An antibody Fv against a bacterial PilZ domain-containing protein

The antibody covers a surface built from strands, a protruding loop and the edge of a helix. The two proteins are as follows.

Target: MLIGEYLMSDDLFERRQAERRYALNFLDYEVISDTDVVLGRGLARTLNVSESGLRLETSQFFEPGQKLRITLGLNNELIQVNGRVINSQPETDDLCSSGIMFLEFDEADRRTYQKHFDALKNAVEQ

Starting Fv: VH: EVQLLESGGGLVQPGGSLRLSCAASGFTFSNFTMSWVRQAPGKGLELVSDIDSSVNDYATYYSDSVKDRFTISRDDSKNTLYLQMNSLRAEDTAVYYCTVIFLLIADYWGQGTLVTVSS VL: DIQLTQSPSSLSASVGDRVTITCRASQSIRKKSIDLLHWYQQKPGKAPKLLIYRVDHLASGVPSRFSGSGSGTDFTLTISSLQPEDFATYYCQHSEKHPRTFGGGTKVEIK

Folding the sequences together gives this model.
């Protein structure tokens, strides 16, 4: 499902810490401990993305400070990145949204992510 | 709401040509790999072709059964996916589905358009 | 090409039965430690619908009686208690590399 009802980026808004772009995708997440032990897993939808993070929509609430391992599919490529929950809020009775800050990419995955992120920016800035 | 609508199917003679279209809405078409999948009457699903977004220079992929006869293309300004089918054979008779590839999975499917290759 | 072999090709079962369908890949379909095996349900006259992705993740709106399991090259779709609306054909698909081939399908008929 690729719906724009959660569009958060706009030419007129500078309320975000980093530039946000509309991007609907599904991702797999694992909740992991600081020693990389998997504590839980699930599926989330992205609401928007930036160079340094993304906003997730999930049925599960994440506590700020929780660490996630995130898997994204971008065309025929998969990337993985760890992130940390910065904030979370309820959206409906069944859904929550959470802001995630990326901790680190391996170099190839970062290059892939950046390539796709730049393509989204072109649609907004032109 | 994601919508995919195929058109352009019909009856065509062996050796003929036909062009299918898939009109897309409800998502940012230009961001995603698009695909054609077909199903001959009473048979299973067969991948026909994929085309990537501009991020991968619109790279294309074909099954061996259609390679060199079919050409996938897209027009991002019109949110439309195409399949040009040349040198059609009886075994190309099928319902042709348009799909969006998401997380390496065909998550959304059109209703299909029937192509019949018969004299 | 990676071939997917489904079995059985068809089966008949009663409402309430446990149904198991298998899919075997001719080689590993693993990318980044993830098995890229998916299941689709298709009812007569309709487009296929994603049922399960990446082995064991239920697609949105899919009832919990559906589950998937497996790893490596051997995968299973299970319906824990068959319902009349589960009359359909089920396909596995891999997406590890091109072409993203489908299994031959398993037709499930309700007695």
């Amino acid at each position: 499902m690729l719906i724009g009802e959660y569009l958060m980026s706009d030419d007129l808004f500078e309320r975000r810490q980093a530039e946000r772009r509309y991007a609907l995708n599904f991702l797999d997440y694992e909740v992991i401990s600081d020693t990389d032990v998997v504590l839980g897993r699930g599926l989330a939808r992205t609401l928007n993305v930036s160079e340094s993070g993304l906003r997730l929509e999930t049925s599960q609430f994440f506590e700020p400070g929780q660490k996630l391992r995130i898997t994204l599919g971008l065309n025929n490529e998969l990337i993985q990145v760890n992130g940390r929950v910065i904030n979370s809020q309820p959206e409906t009775d069944d859904l929550c949204s959470s802001g995630i800050m990326f901790l680190e990419f391996d170099e190839a995955d970062r290059r892939t992510y950046q390539k796709h992120f730049d393509a989204l920016k072109n649609a907004v800035e032109q | 709401e994601v919508q995919l609508l195929e058109s352009g199917g019909g009856l065509v003679q062996p050796g003929g040509s036909l062009r299918l279209s898939c009109a897309a809405s409800g998502f940012t078409f230009s961001n995603f790999t698009m695909s054609w999948v077909r199903q001959a009457p009473g048979k299973g699903l067969e991948l026909v072709s994929d085309i990537d977004s501009s991020v991968n220079d619109y790279a294309t992929y074909y099954s061996d059964s259609v390679k060199d006869r079919f050409t996938i293309s897209r027009d991002d300004s019109k949110n439309t996916l195409y399949l040009q089918m040349n040198s059609l054979r009886a075994e190309d008779t099928a319902v042709y589905y348009c799909t969006v590839i998401f997380l390496l999975i065909a998550d959304y499917w059109g209703q299909g358009t029937l192509v019949t290759v018969s004299s | 090409d990676i071939q997917l072999t489904q079995s059985p090709s068809s089966l008949s079962a009663s409402v309430g039965d446990r149904v198991t369908i298998t899919c075997r890949a001719s080689q590993s379909i693993r990318k980044k430690s993830i098995d890229l095996l998916h299941w689709y349900q298709q009812k007569p006259g309709k487009a296929p619908k994603l049922l399960i992705y990446r082995v064991d993740h239920l697609a949105s709106g899919v009832p919990s009686r559906f589950s998937g399991s497996g790893s490596g090259t051997d995968f299973t779709l299970t319906i824990s208690s068959l319902q009349p609306e589960d009359f359909a054909t089920y396909y596995c698909q891999h997406s590890e590399k091109h072409p993203r081939t489908f299994g031959g399908g398993t037709k499930v008929e309700i007695k």

Heavy-chain residues carry H:, light-chain residues L:, and target residues no prefix; numbering is sequential along each chain. Initially, the heavy chain meets Leu24 to Phe26 and the helical Lys115 and His116, the light chain meets Asp28 and Leu43, and both surround the stretch from Asn75 to Leu78. All structures and binding outcomes here are computed, and none is measured. Each variant is compared with the parent, the best design so far.

H:Gly26→Ala/H:Tyr108→Trp replaces a glycine with no lasting contact and a tyrosine that grazes Phe26. Predicted binding is essentially unchanged. Tryptophan packs on Phe26, but L:Tyr53 loses Leu43, perhaps offsetting the gain. The parent stays.

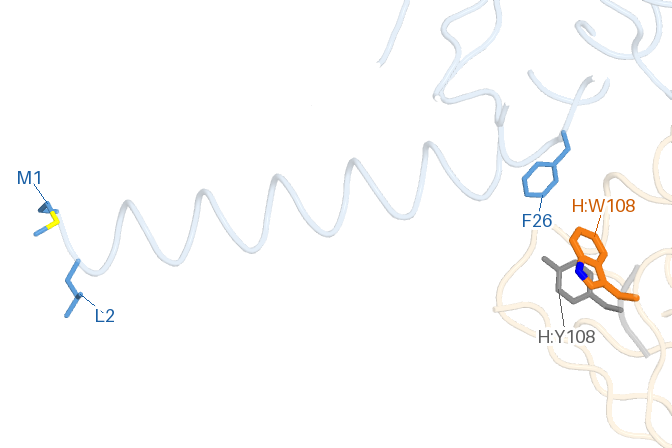
H:Tyr108→Trp near Phe26, with the old side chain gray, the new one orange and target residues blue. Each close-up shows one of several predicted models, with close polar atoms joined by dashes; the text goes by what most predictions agree on, which may be fewer bonds.

In H:Asp52→Gly/H:Phe102→Trp, the aspartate touches Asn75 and hydrogen-bonds to Asn76, while the phenylalanine lies against Leu24, Asn25 and Phe26. The variant scores far below the parent. No reliable complex emerges, so the lost hydrogen bond and the bulkier ring both remain suspects.

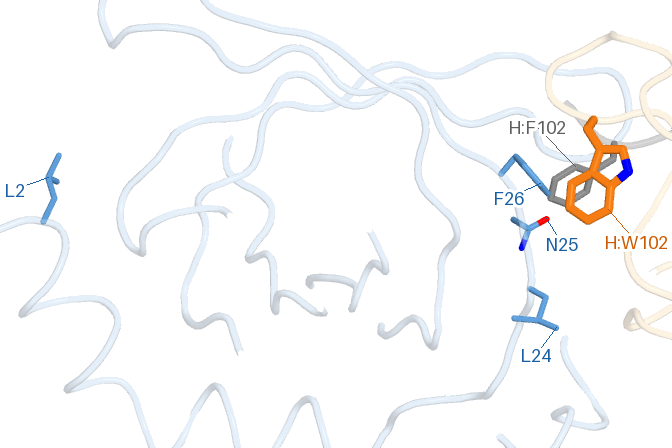
H:Phe102→Trp beside Leu24, Asn25 and Phe26.

H:Asn31→Tyr/H:Leu103→Asn alters an asparagine that brushes Asn75 and Leu120 and a leucine resting on Phe26 and Leu72. It comes out ahead in the prediction and becomes the parent. In a shifted pose, tyrosine packs on Asn75, His116, Ala119 and Leu120, with hydrogen bonds to His116 and, through its backbone, Asn75. H:Asn103 hydrogen-bonds to the Phe26 backbone. Covering the helix and pairing with a strand's polar backbone could each help.

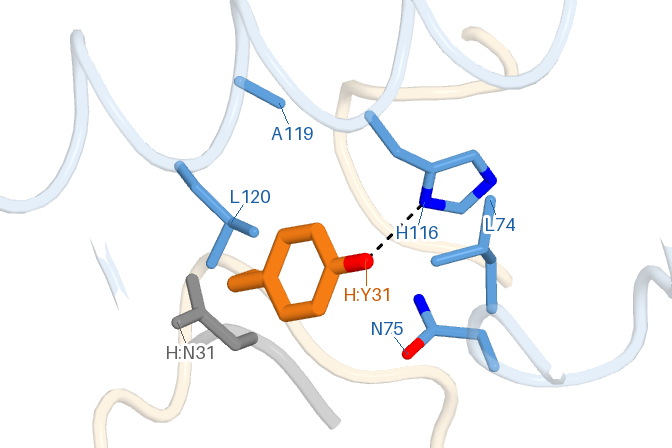
H:Asn31→Tyr among Asn75, His116, Ala119 and Leu120.

H:Tyr31→His/H:Val55→Leu changes that tyrosine and a valine lying on Lys115, His116 and Ala119. Predicted binding is weaker. The pose moves, histidine touches Tyr22 and Leu120 without the tyrosine's hydrogen bonds, and neither new residue covers Ala119. A poorer fit along the helix is plausible.

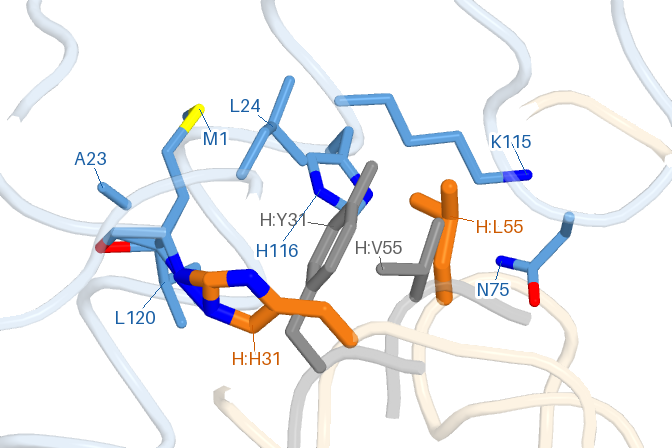
H:Tyr31→His/H:Val55→Leu near Asn75, Lys115, His116 and Leu120, with the old binder overlaid on the new pose.

In H:Thr28→Phe/L:His57→Phe, the threonine barely reaches Ala123 and the histidine rests on Leu43. The pair scores above the parent and is carried forward. As the pose adjusts, H:Phe28 packs on Met8, Arg21, Leu120 and Val124, while L:Phe57 spreads over Asp28, Arg41, Gly42 and Leu43. Both rings probably bury additional surface, though their contributions cannot be separated.

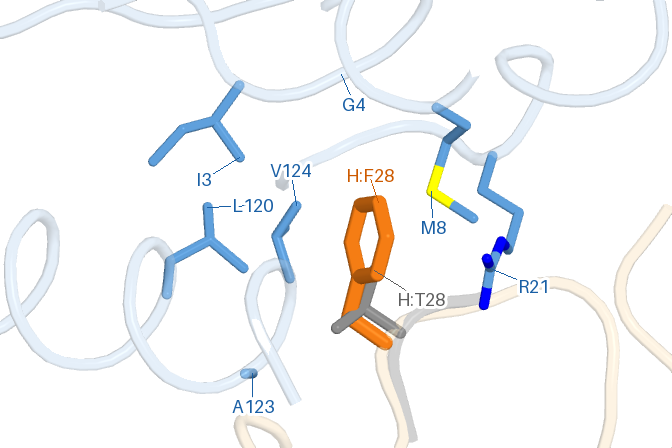
H:Thr28→Phe near Met8, Arg21, Leu120 and Val124, with the old binder overlaid on the new pose.

H:Asn103→Arg/L:Lys31→Arg replaces the asparagine, now bonded to the backbones of Phe26 and Gly73, and a lysine lying on Leu78. This variant falls behind in the prediction. L:Arg31 still covers Leu78, but H:Arg103 packs without either hydrogen bond, suggesting that a short amide suits this site better.

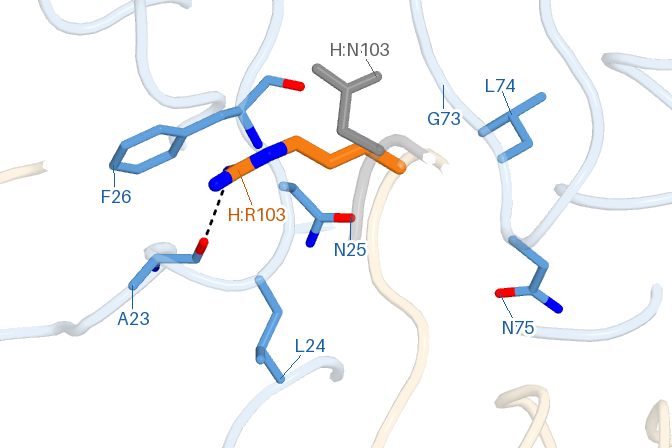
H:Asn103→Arg beside Phe26 and Gly73.

H:Asn103→Gln/H:Leu104→Thr lengthens the same amide and shortens a leucine that contacts Gly73, Asn76, Glu77 and Leu78. It scores below the parent. The pose shifts; glutamine keeps the Phe26 hydrogen bond but loses the one to Gly73, and threonine covers less of the loop despite a backbone bond to Asn75. Either loss may matter.

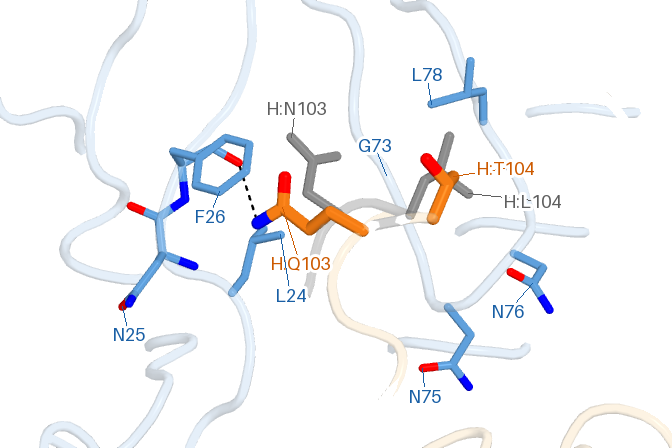
H:Asn103→Gln/H:Leu104→Thr among Phe26, Gly73, Asn75, Asn76 and Leu78.

H:Phe28→Thr/H:Tyr31→Asn restores the starting residues in place of two rings that together cover the helix from His116 to Val124. Predicted binding weakens. Threonine makes no lasting contact and asparagine only skims His116 and Leu120, which supports the value of helix packing by this pair.

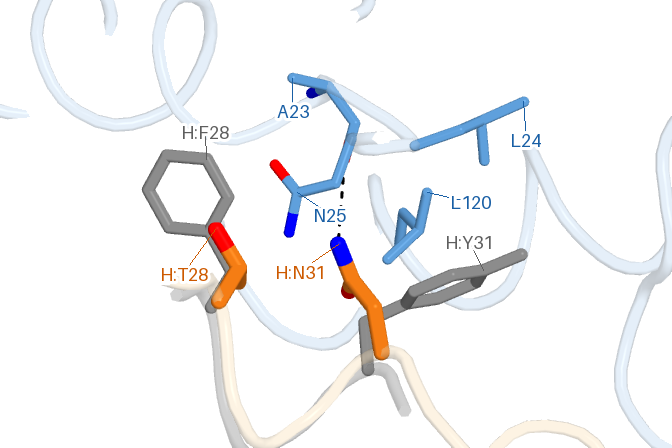
H:Phe28→Thr/H:Tyr31→Asn near Ala23, Leu24, Asn25 and Leu120, with the old binder overlaid on the new pose.

In H:Phe32→Thr/L:Lys31→Gly, the phenylalanine lightly touches Ala23 and Asn75, and the lysine packs on Leu78. The variant comes out far behind in the prediction. Both replacements hardly reach the target, and in the altered pose H:Phe28 leaves Val124 and H:Tyr31 loses its packing on Asn75. Besides the lost cover on Leu78, removing H:Phe32 may deprive its own loop of support.

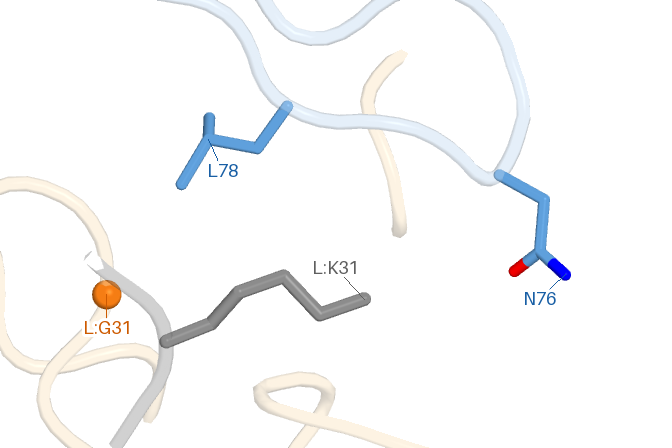
L:Lys31→Gly near Asn76 and Leu78.

H:Tyr31→Ile/L:Ile34→Val exchanges the tyrosine, with its helix packing and bonds to Asn75 and His116, and an isoleucine touching Thr71 and Gln80. Predicted binding is stronger, making this the new parent. H:Ile31 packs on just Ala119 and Leu120, and valine scarcely meets the target, while L:Leu36 gains packing on Leu78 and L:Lys32 bonds to its backbone. The tyrosine's hydrogen bonds thus appear dispensable; a compact nonpolar fit or the better hold on Leu78 may compensate.

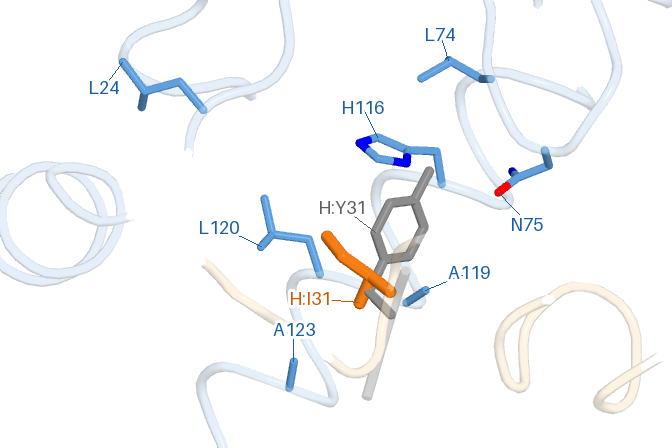
H:Tyr31→Ile near His116, Ala119 and Leu120.

H:Asp107→Gln/L:Leu36→Ile changes an aspartate that now touches Phe26 and forms a salt bridge with Arg45, along with the leucine on Leu78. The result scores below the parent. The salt bridge disappears and both new residues make only glancing contact, so charge and shape may each contribute.

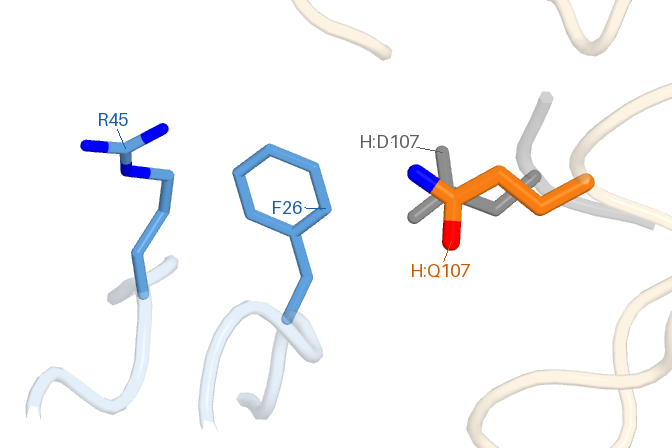
H:Asp107→Gln near Phe26 and Arg45.

In H:Phe28→Pro/H:Thr33→Tyr, the phenylalanine currently packs on Glu19, Leu120, Ala123 and Val124, while the threonine grazes Asn76. Predicted binding is weaker. The pose shifts, leaving proline against Tyr22. Tyrosine packs on Asn75 and bonds to Asn76, but H:Asp52 loses its own bond there, so little seems to repay the lost helix packing.

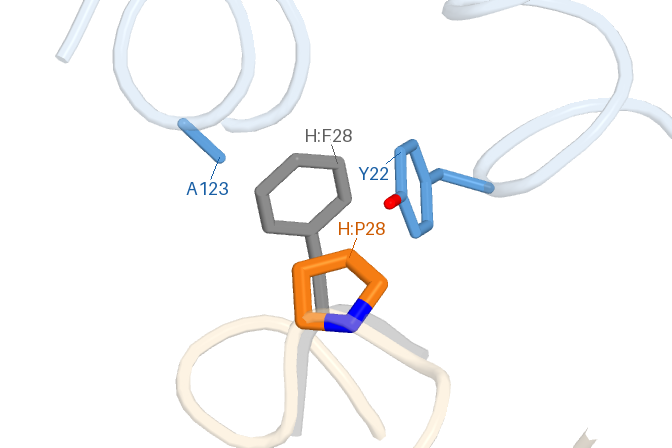
H:Phe28→Pro near Tyr22 and Ala123, with the old binder overlaid on the new pose.

H:Asp52→Glu/L:Ser33→Gly involves the aspartate bonded to Asn76 and a serine with no persistent contact. It scores about level with the parent, which is retained. Glutamate preserves the hydrogen bond and glycine stays clear of the target, suggesting that either acid can serve Asn76.

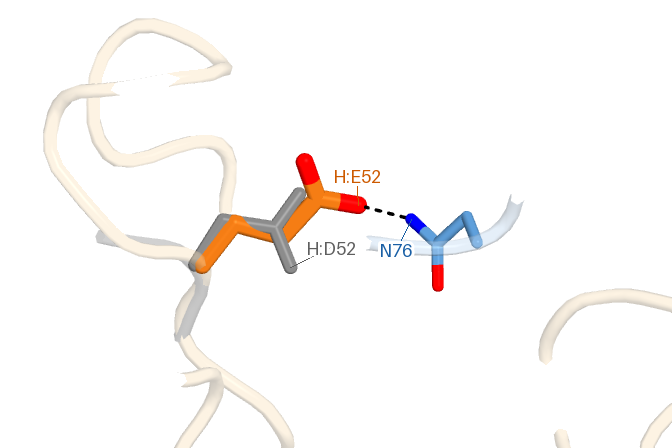
H:Asp52→Glu beside Asn76.

H:Asp107→Ser/L:His98→Gln replaces the partner of Arg45 and a histidine that packs against and bonds to Asn76. The prediction puts it behind. Serine merely brushes Phe26 and glutamine Asn76; the missing salt bridge and hydrogen bond are both plausible causes.

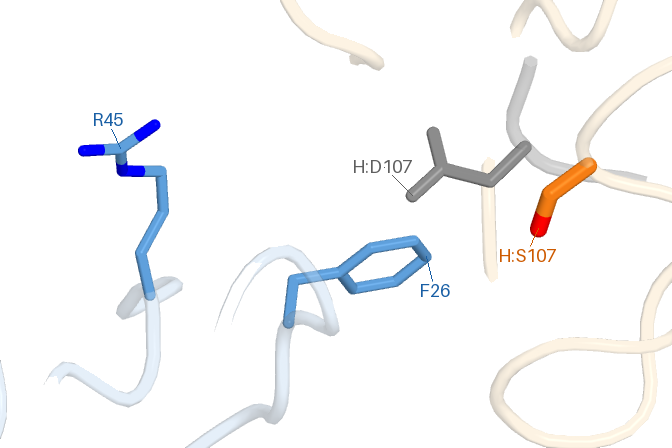
H:Asp107→Ser near Phe26 and Arg45.

H:Asp52→Glu/H:Asp107→Gln alters the acids facing Asn76 and Arg45. It scores below the parent. Glutamate still bonds to Asn76 and glutamine packs on Phe26, but the salt bridge is gone. Since H:Glu52 is tolerated alongside L:Gly33, the lost charge at H:107 is the likelier cause.

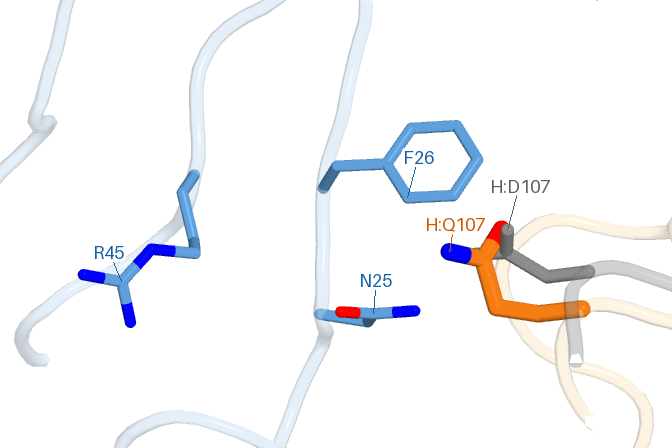
H:Asp107→Gln near Asn25, Phe26 and Arg45.

H:Phe28→Asp/H:Thr33→Ser changes the ring on Leu120, Ala123 and Val124 and the threonine at the edge of Asn76. Predicted binding is much weaker. Serine gains a bond to Asn75, but aspartate hardly touches the helix. A charge is probably a poor substitute for a ring on this nonpolar patch, especially near Glu19.

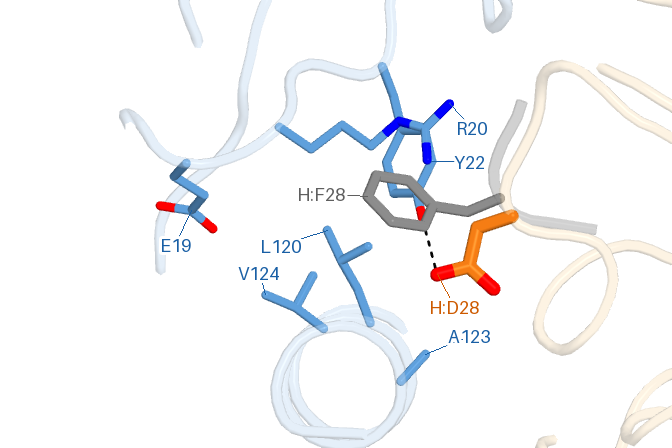
H:Phe28→Asp near Glu19, Leu120, Ala123 and Val124.

In H:Ile31→Met/L:Phe57→Asp, the isoleucine sits on Ala119 and Leu120, and the phenylalanine spans Asp28 and Arg41 to Leu43. The variant scores well below the parent, by a large margin. Methionine keeps the same partners, whereas aspartate trades broad packing for a salt bridge with Arg41. That trade, close to the like-charged Asp28, is the more probable cause.

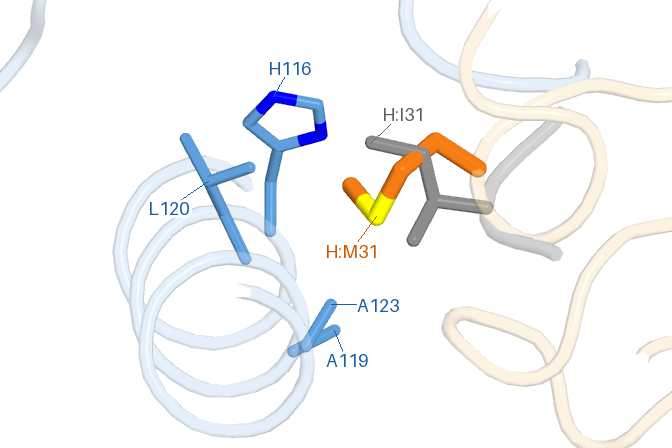
H:Ile31→Met near Ala119 and Leu120.

The best design overall carries H:Thr28→Phe/H:Asn31→Ile/H:Leu103→Asn/L:Ile34→Val/L:His57→Phe. Its predicted binding is far stronger than that of the starting Fv, and its interface is modelled with confidence.

Final Fv: VH: EVQLLESGGGLVQPGGSLRLSCAASGFFFSIFTMSWVRQAPGKGLELVSDIDSSVNDYATYYSDSVKDRFTISRDDSKNTLYLQMNSLRAEDTAVYYCTVIFNLIADYWGQGTLVTVSS VL: DIQLTQSPSSLSASVGDRVTITCRASQSIRKKSVDLLHWYQQKPGKAPKLLIYRVDFLASGVPSRFSGSGSGTDFTLTISSLQPEDFATYYCQHSEKHPRTFGGGTKVEIK

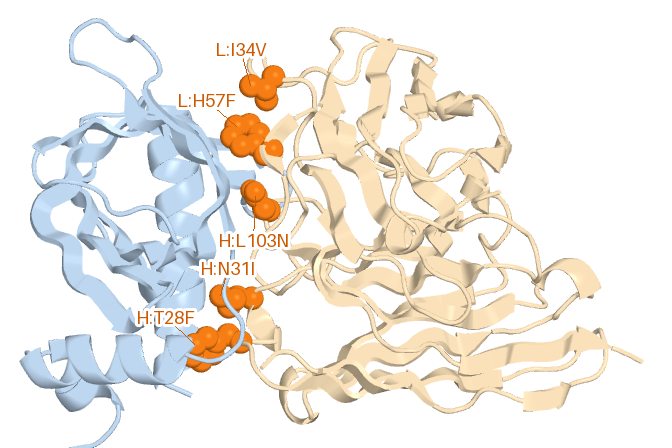
The final complex, with the target pale blue, the binder pale orange and side chains that differ from the start as orange spheres.

Although mutations are always tested in pairs, the predictions favor a consistent pattern. The helix face from Ala119 to Val124 prefers nonpolar cover, from an aromatic ring at H:28 and a compact side chain such as isoleucine at H:31. The strand surface around Gly42 and Leu43 suits another ring at L:57. At the center, H:Phe102 lies on Leu24 to Phe26, and a short amide at H:103 reaches the Phe26 and Gly73 backbones. Arg45 calls for an acid at H:107, Asn76 for hydrogen-bonding partners at H:52 and L:98, and Leu78 for packing from L:Lys31 and L:Leu36. The predictions argue against acids at H:28 or L:57, longer side chains at H:103, a neutral residue at H:107, and shrinking H:Phe32 and L:Lys31 together.